Designing a nanobody against a Vagococcus NTP transferase domain protein

The target is an NTP transferase domain-containing protein from Vagococcus, and the sequence used here may be just one domain of it.

Target sequence: MAVSLIIMAAGRSRRMNQNKLFLNYDGQTFIERALSLALSVTVEERILVINSADIQRLTIPDNMKIVINNQPEKGQSHSVSLGTKAAKGTGYLFLPIDQPLLTVTVLETIIEKASSTNIVMPEYKGSVSSPVYFGQRYRRELIGVKGETGGRSVRDAHSDHWLKVAITEEILQDIDTQEDYLRLIQ

The binder is a nanobody of 122 residues, which starts as: QVQLVESGGGLVQAGASLRLSCAASGSISDSPYSSFGWYRQAPGKQRELVAAIWTGDGSTNYADSVKGRFTISRDRAKNMVYLQMNSLKPEDTAVYYCNFFKLEELYITQSWGQGTQVTVSS

Residues are numbered sequentially along each chain, not by an antibody scheme. Every structure and binding outcome here comes from computation, not from experiment.

The site on the target has a helical part, including Ser52, Ala53, Ile55 and Gln56, and a strand running from Lys65 to Ile68, with a loop between them. In the starting model, the binder's Ser35, Tyr39 and Asn61 form hydrogen bonds to target Gln56, and its Trp54 rests against that residue. The binder's CDR3 loop lies across target Ile55, the loop and the strand, while Tyr33 of CDR1 meets target Ile68. Each mutant is made from, and compared with, the best design so far, called the parent sequence.

Is predicted binding worse or better with S31I? Better. This CDR1 position trades a small polar side chain for a branched hydrophobic one, but neither keeps a steady contact with the target, so the contacts do not explain the gain. S31I joins the parent sequence.

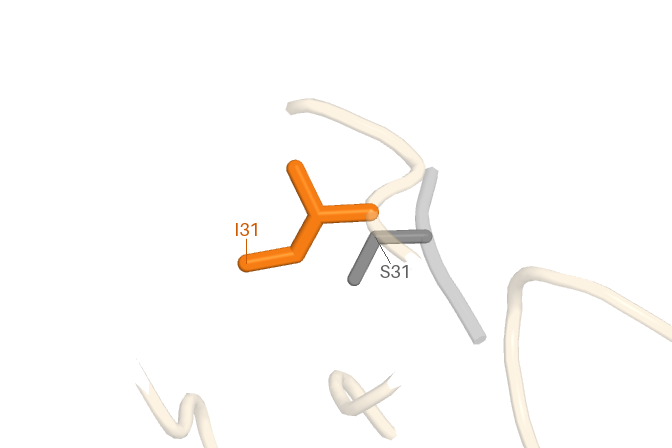
The S31I change, with the old side chain gray and the new one orange; target residues are blue in close-ups, but none is near enough to appear here. In every panel, a dashed line is a polar contact in that particular model; the text goes by what most predictions agree on, which may be fewer bonds.

Should the combination of S35R, L103F and L106N be avoided? Yes, predicted binding drops sharply. In the parent sequence, Ser35 hydrogen-bonds to target Gln56, Leu103 lies against target Ile66 and Ile68, and Leu106 against target Lys65. The mutant cannot be placed reliably on the target. Crowding by arginine or phenylalanine, or the polarity of asparagine, could each be responsible. The changes are discarded.

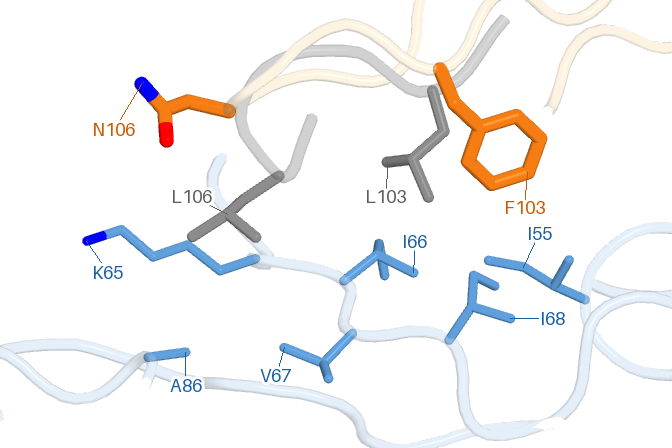
L106N and L103F, overlaid on the parent pose, with target Ile55, Lys65 to Ile68 and Ala86.

In which direction do N61P, Y107F and I108A together shift affinity? Downward; it is expected to fall a long way, and no dependable pose emerges. Binder Asn61 normally bonds to target Gln56 and the backbone of Ala53, which proline's side chain cannot do. Alanine is probably too short to replace binder Ile108 against target Ile55, Ile60 and Ile66, while Y107F removes only a hydroxyl. Their effects cannot be separated, and none is kept.

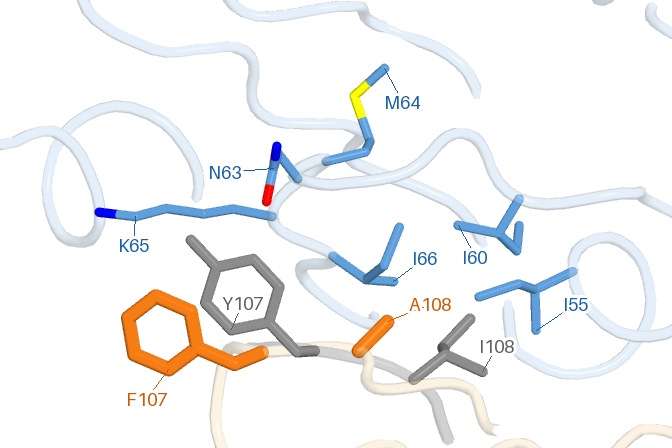
Y107F and I108A, with target Ile55, Ile60 and Asn63 to Ile66.

Where does the mutant with S35L, L103T and L106V belong: stronger binder, weaker binder or no change? It is a much weaker binder by prediction, with no clear position on the target. Leucine lacks the hydroxyl that Ser35 offers target Gln56, and the shorter threonine and valine may cover the target's strand less well. The parent sequence stays as it is.

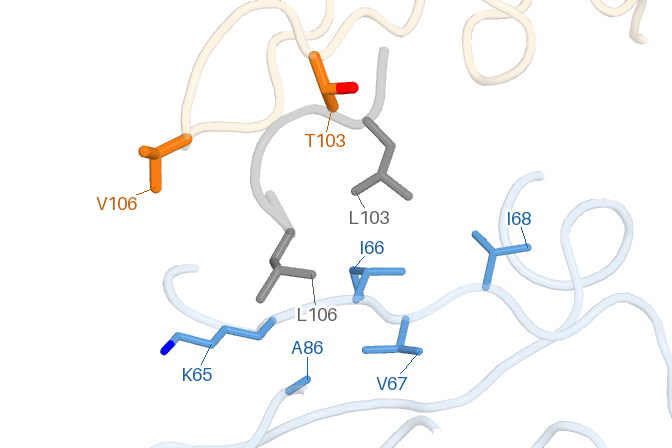
L106V and L103T, overlaid on the parent pose, with target Lys65 to Ile68 and Ala86.

Would the Q110R mutant bind better or worse than the parent sequence? Far worse, the model predicts, so it is set aside. Gln110 in CDR3 has no lasting contact with the target, yet a longer, positively charged side chain here leaves the whole pose uncertain. The contacts offer no explanation.

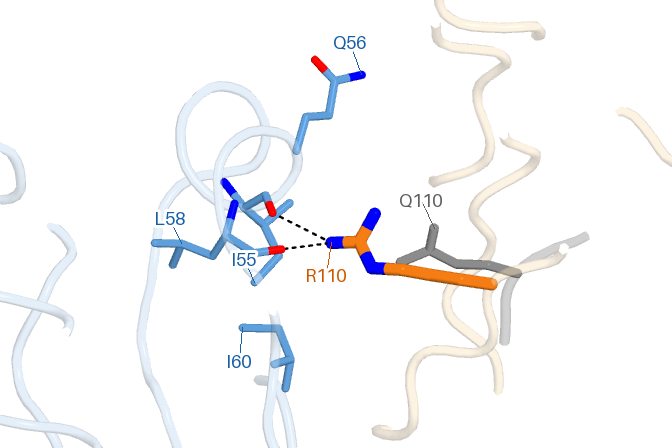
Q110R, with target Ile55, Gln56, Leu58 and Ile60.

What consequence do A52Y, W54Y and L103F have for binding? Computed binding becomes much weaker, and the complex is no longer well defined. In the parent's CDR2, Ala52 grazes target Gln56, and Trp54 covers target Ser52 and Gln56. A large ring in place of alanine may crowd this spot, and a smaller ring in place of tryptophan may expose it. L103F, over the target's strand, could also contribute. All three are dropped.

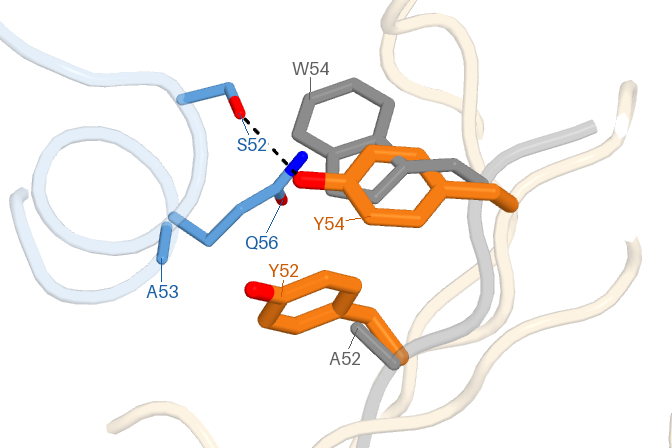
W54Y and A52Y, with target Ser52, Ala53 and Gln56.

Is modelled binding worse or better with L106Q? Much worse, and the change is not kept. Binder Leu106 lies along target Lys65 and makes a backbone-to-backbone hydrogen bond with target Ile66, whereas the mutant finds no convincing pose. Glutamine could in principle make the same backbone bond, so the likelier problem is a polar amide where a hydrophobic side chain can meet the lysine's carbon chain.

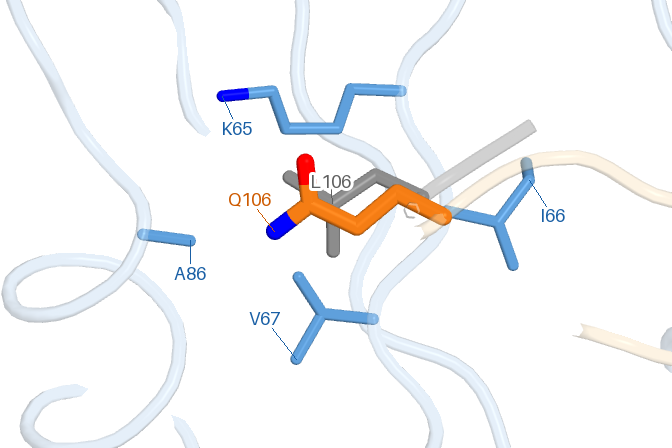
L106Q, with target Lys65, Ile66, Val67 and Ala86.

Should F101V be avoided? Yes, predicted binding falls steeply. Phe101 in CDR3 rests on target Ile55, and with valine the binder's placement becomes unreliable. Both side chains are hydrophobic, which suggests that the reach or shape of the ring matters. Phe101 stays.

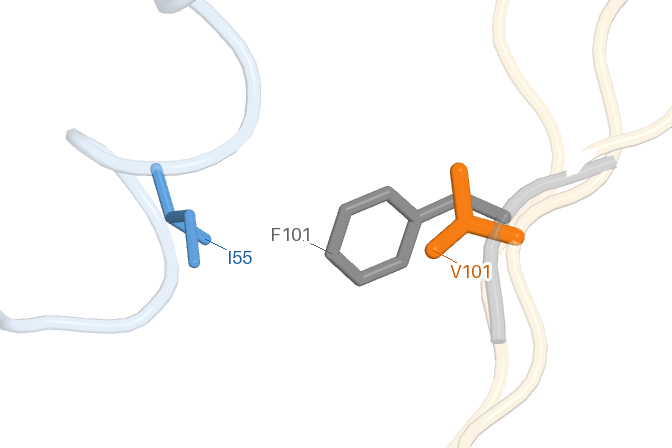
F101V, overlaid on the parent pose, with target Ile55.

In which direction do L106Y, Y107W and I108L together shift affinity? Upward; it is predicted to rise. Binder Tyr106 keeps the contact with target Lys65 and the backbone bond to Ile66, and it also reaches target Val67 and Ala86. Trp107 covers target Asn63, Met64 and Lys65, as tyrosine does in the parent. Leu108 only brushes target Ile55 and Ile60, whereas isoleucine sits firmly against both and against Ile66.

Elsewhere, binder Tyr33 gains a hydrogen bond to target Asn70, and framework Leu49 settles against target Gln56 and Arg57. Wider aromatic coverage of the strand is a plausible reason for the gain, though no single change can take the credit. All three enter the parent sequence.

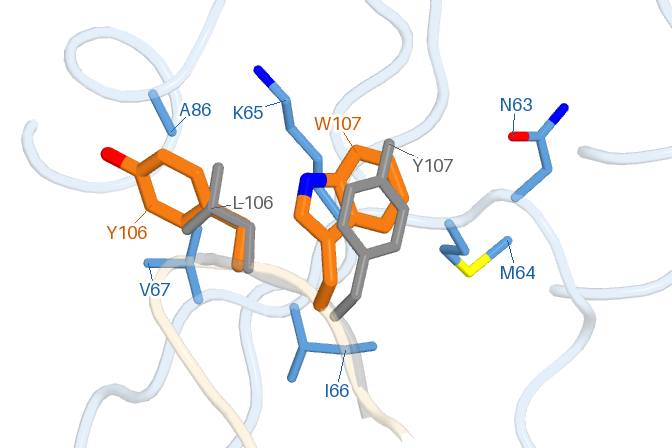
L106Y and Y107W, with target Asn63 to Val67 and Ala86.

Where does Y33H belong: stronger binder, weaker binder or no change? It is computed to be a far weaker binder. Binder Tyr33 touches target Ser52 and Ile68 and bonds to Asn70, but histidine retains only the Ile68 contact. The pose shifts, and target Gln56 loses a hydrogen bond from binder Trp54 and its contact with Phe101. The smaller ring seems unable to bridge the helix and the strand, so tyrosine remains.

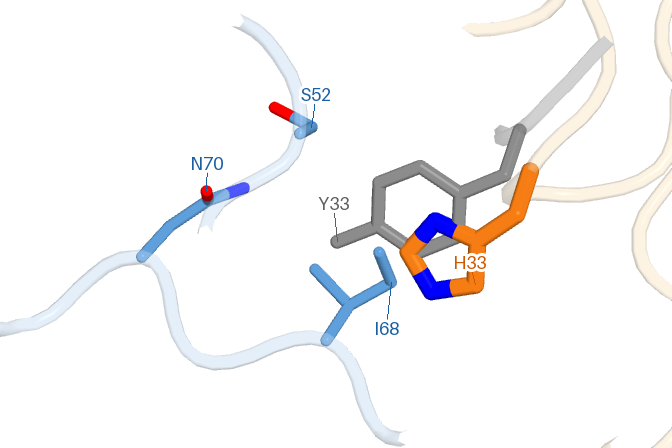
Y33H, with target Ser52, Ile68 and Asn70.

Would the L103Y mutant bind better or worse than the parent sequence? Much worse, by prediction. Tyrosine preserves leucine's contacts with target Ile66 and Ile68 and even adds a hydrogen bond to the Ile66 backbone. However, binder Leu49 parts from target Gln56 and Arg57, and binder Trp54 loses its bond to Gln56. Fitting the larger ring may pull the binder off the helix, so that a local gain costs more elsewhere. Leu103 is retained.

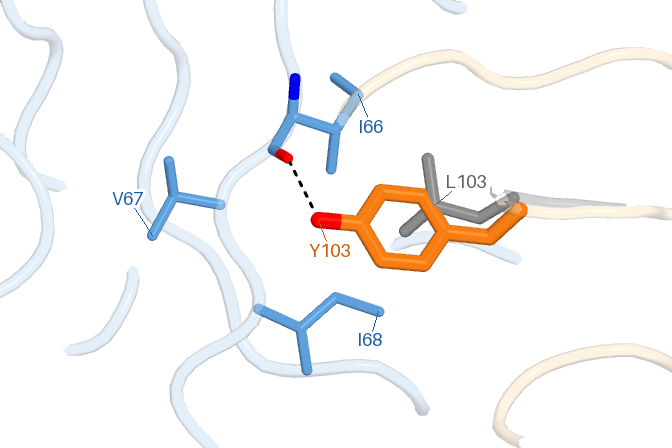
L103Y, with target Ile66, Val67 and Ile68.

What consequence does Y33D have for binding? Modelled binding becomes far weaker, with no trustworthy pose. Aspartate is short and charged, probably a poor partner for target Ile68 and unlikely to span target Ser52 and Asn70 as tyrosine does. The change is rejected.

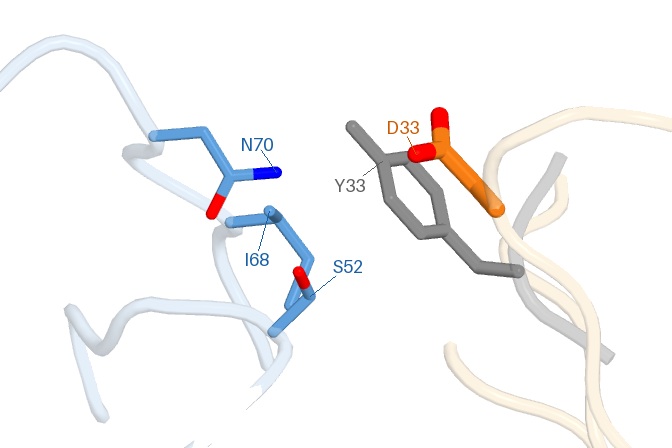
Y33D, with target Ser52, Ile68 and Asn70.

Is predicted binding worse or better with I53Y, N61R and F101L? Far worse, and the binder's position is left in doubt. All three parent residues border target Gln56: Ile53 skims it, Asn61 bonds to it, and Phe101 presses on it and on target Ile55. Arginine may disrupt the close polar fit and leucine may cover less surface, but the cause is not isolated. None is carried forward.

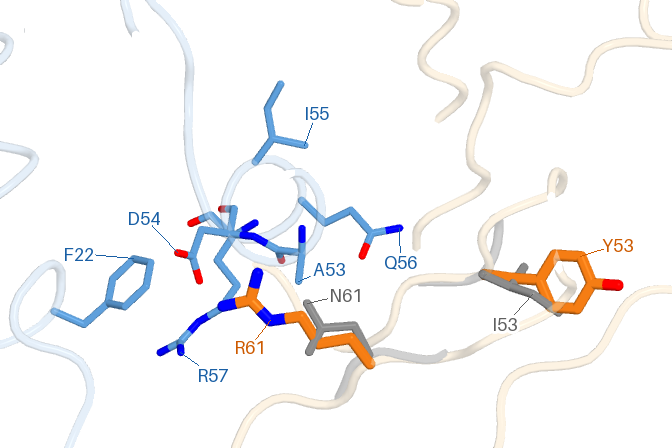
N61R and I53Y, overlaid on the parent pose, with target Phe22 and Ala53 to Arg57.

Should the combination of Y33E, A52G and E105D be avoided? Yes, computed binding drops heavily. Glu33 holds none of tyrosine's contacts with target Ser52, Ile68 and Asn70. Binder Ala52, by now snug against target Gln56, becomes a glycine that hardly reaches it, and Asp105 loses glutamate's faint touch on target Ile66. Binder Leu108 gains a firmer contact with target Ile60, apparently too little to compensate. The parent sequence stands.

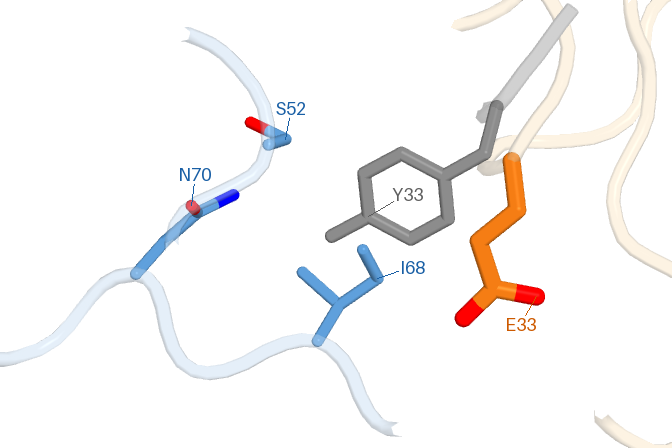
Y33E, with target Ser52, Ile68 and Asn70.

In which direction do L103A, E105D and Y106G together shift affinity? Downward; a large drop is predicted, and no pose is convincing. Alanine and glycine strip away the side chains that cover target Lys65 to Ile68 and Ala86, and glycine may also loosen the backbone that pairs with target Ile66. The share of E105D is unknown. These changes are left behind.

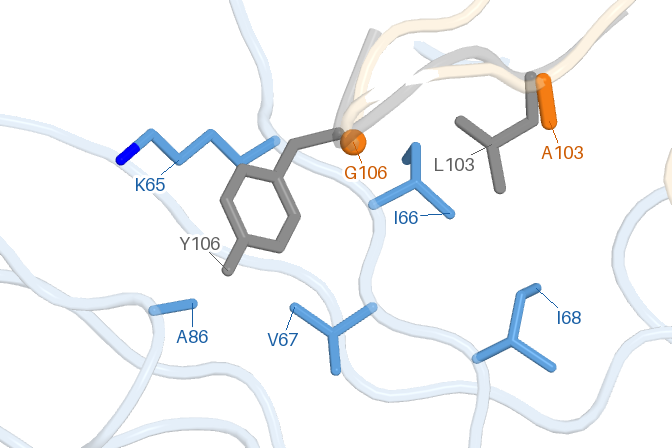
Y106G and L103A, overlaid on the parent pose, with target Lys65 to Ile68 and Ala86.

Where does N61Y belong: stronger binder, weaker binder or no change? It is modelled as a much weaker binder. Tyrosine leans on target Arg57 but gives up asparagine's hydrogen bonds to target Ala53 and Gln56. Binder Trp54 picks up target Ala53, yet binder Tyr33 loses its bond to Asn70, and binder Tyr39 and Ala52 lose their hold on Gln56. A compact polar side chain appears to help keep this network aligned, and Asn61 stays.

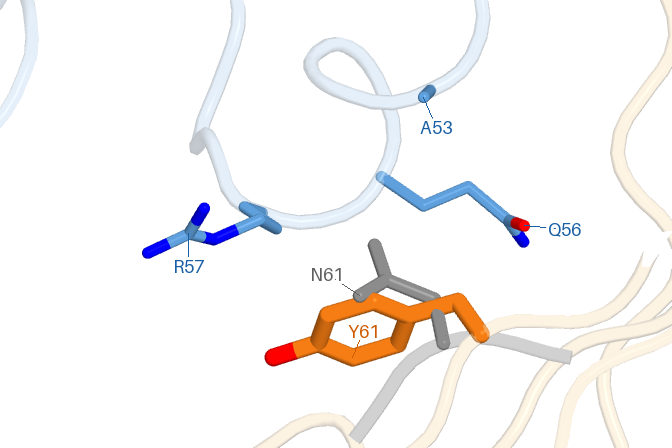
N61Y, with target Ala53, Gln56 and Arg57.

Would the F36L mutant bind better or worse than the parent sequence? Better, according to the prediction. Neither side chain at this CDR1 position makes steady contact with the target, so the contacts leave the gain unexplained, although an effect on the binder's own packing is possible. F36L is kept.

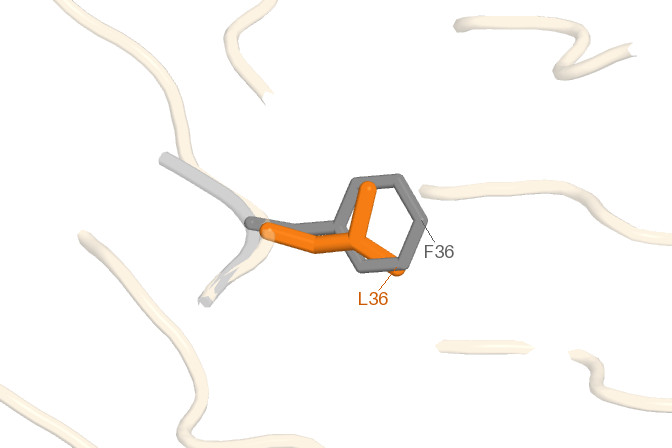
F36L, with no target residue near enough to be drawn.

The best design overall carries S31I, F36L, L106Y, Y107W and I108L. It is predicted to bind far better than the starting design, and its interface is modelled with confidence.

Final sequence: QVQLVESGGGLVQAGASLRLSCAASGSISDIPYSSLGWYRQAPGKQRELVAAIWTGDGSTNYADSVKGRFTISRDRAKNMVYLQMNSLKPEDTAVYYCNFFKLEEYWLTQSWGQGTQVTVSS

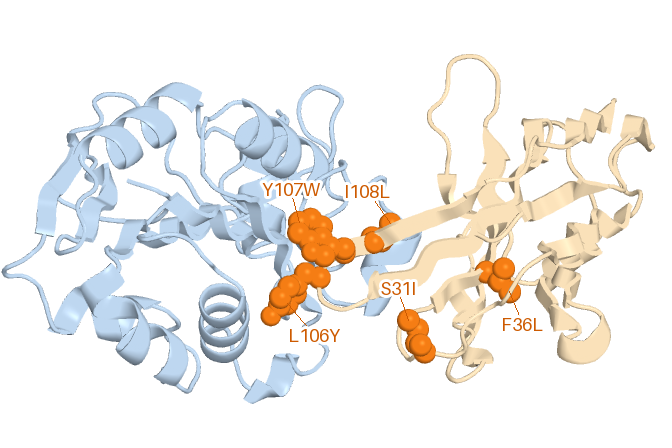
The whole final complex, with the target pale blue, the binder pale orange and the side chains that differ from the start as orange spheres.

What does this target want from a binder? At the helix, the predictions favor a close polar fit around target Gln56. The binder's Ser35, Tyr39, Trp54 and Asn61 supply hydrogen bonds, its small Ala52 fits alongside, its Phe101 extends a ring over target Ile55, and its Leu49 meets target Arg57.

Along the strand and nearby loops, they favor hydrophobic and aromatic side chains: a medium-sized leucine at binder position 103, Tyr106 with its backbone paired to target Ile66, and Trp107 over target Asn63 to Lys65. The last two are supported only as a set with Leu108. Binder position 33 does best with tyrosine, whose ring and hydroxyl suit target Ile68 and Asn70. Ile31 and Leu36 in the binder help without steady contact.

The predictions argue against histidine or acidic residues at binder position 33, tyrosine at 61 or 103, valine at 101, glutamine at 106 and arginine at 110. Larger residues at 35 and 52 and very small ones in CDR3 also fare poorly, though they appear only alongside other changes. Above all, the predictions favor keeping the helix and the strand engaged together over adding a contact that disturbs either.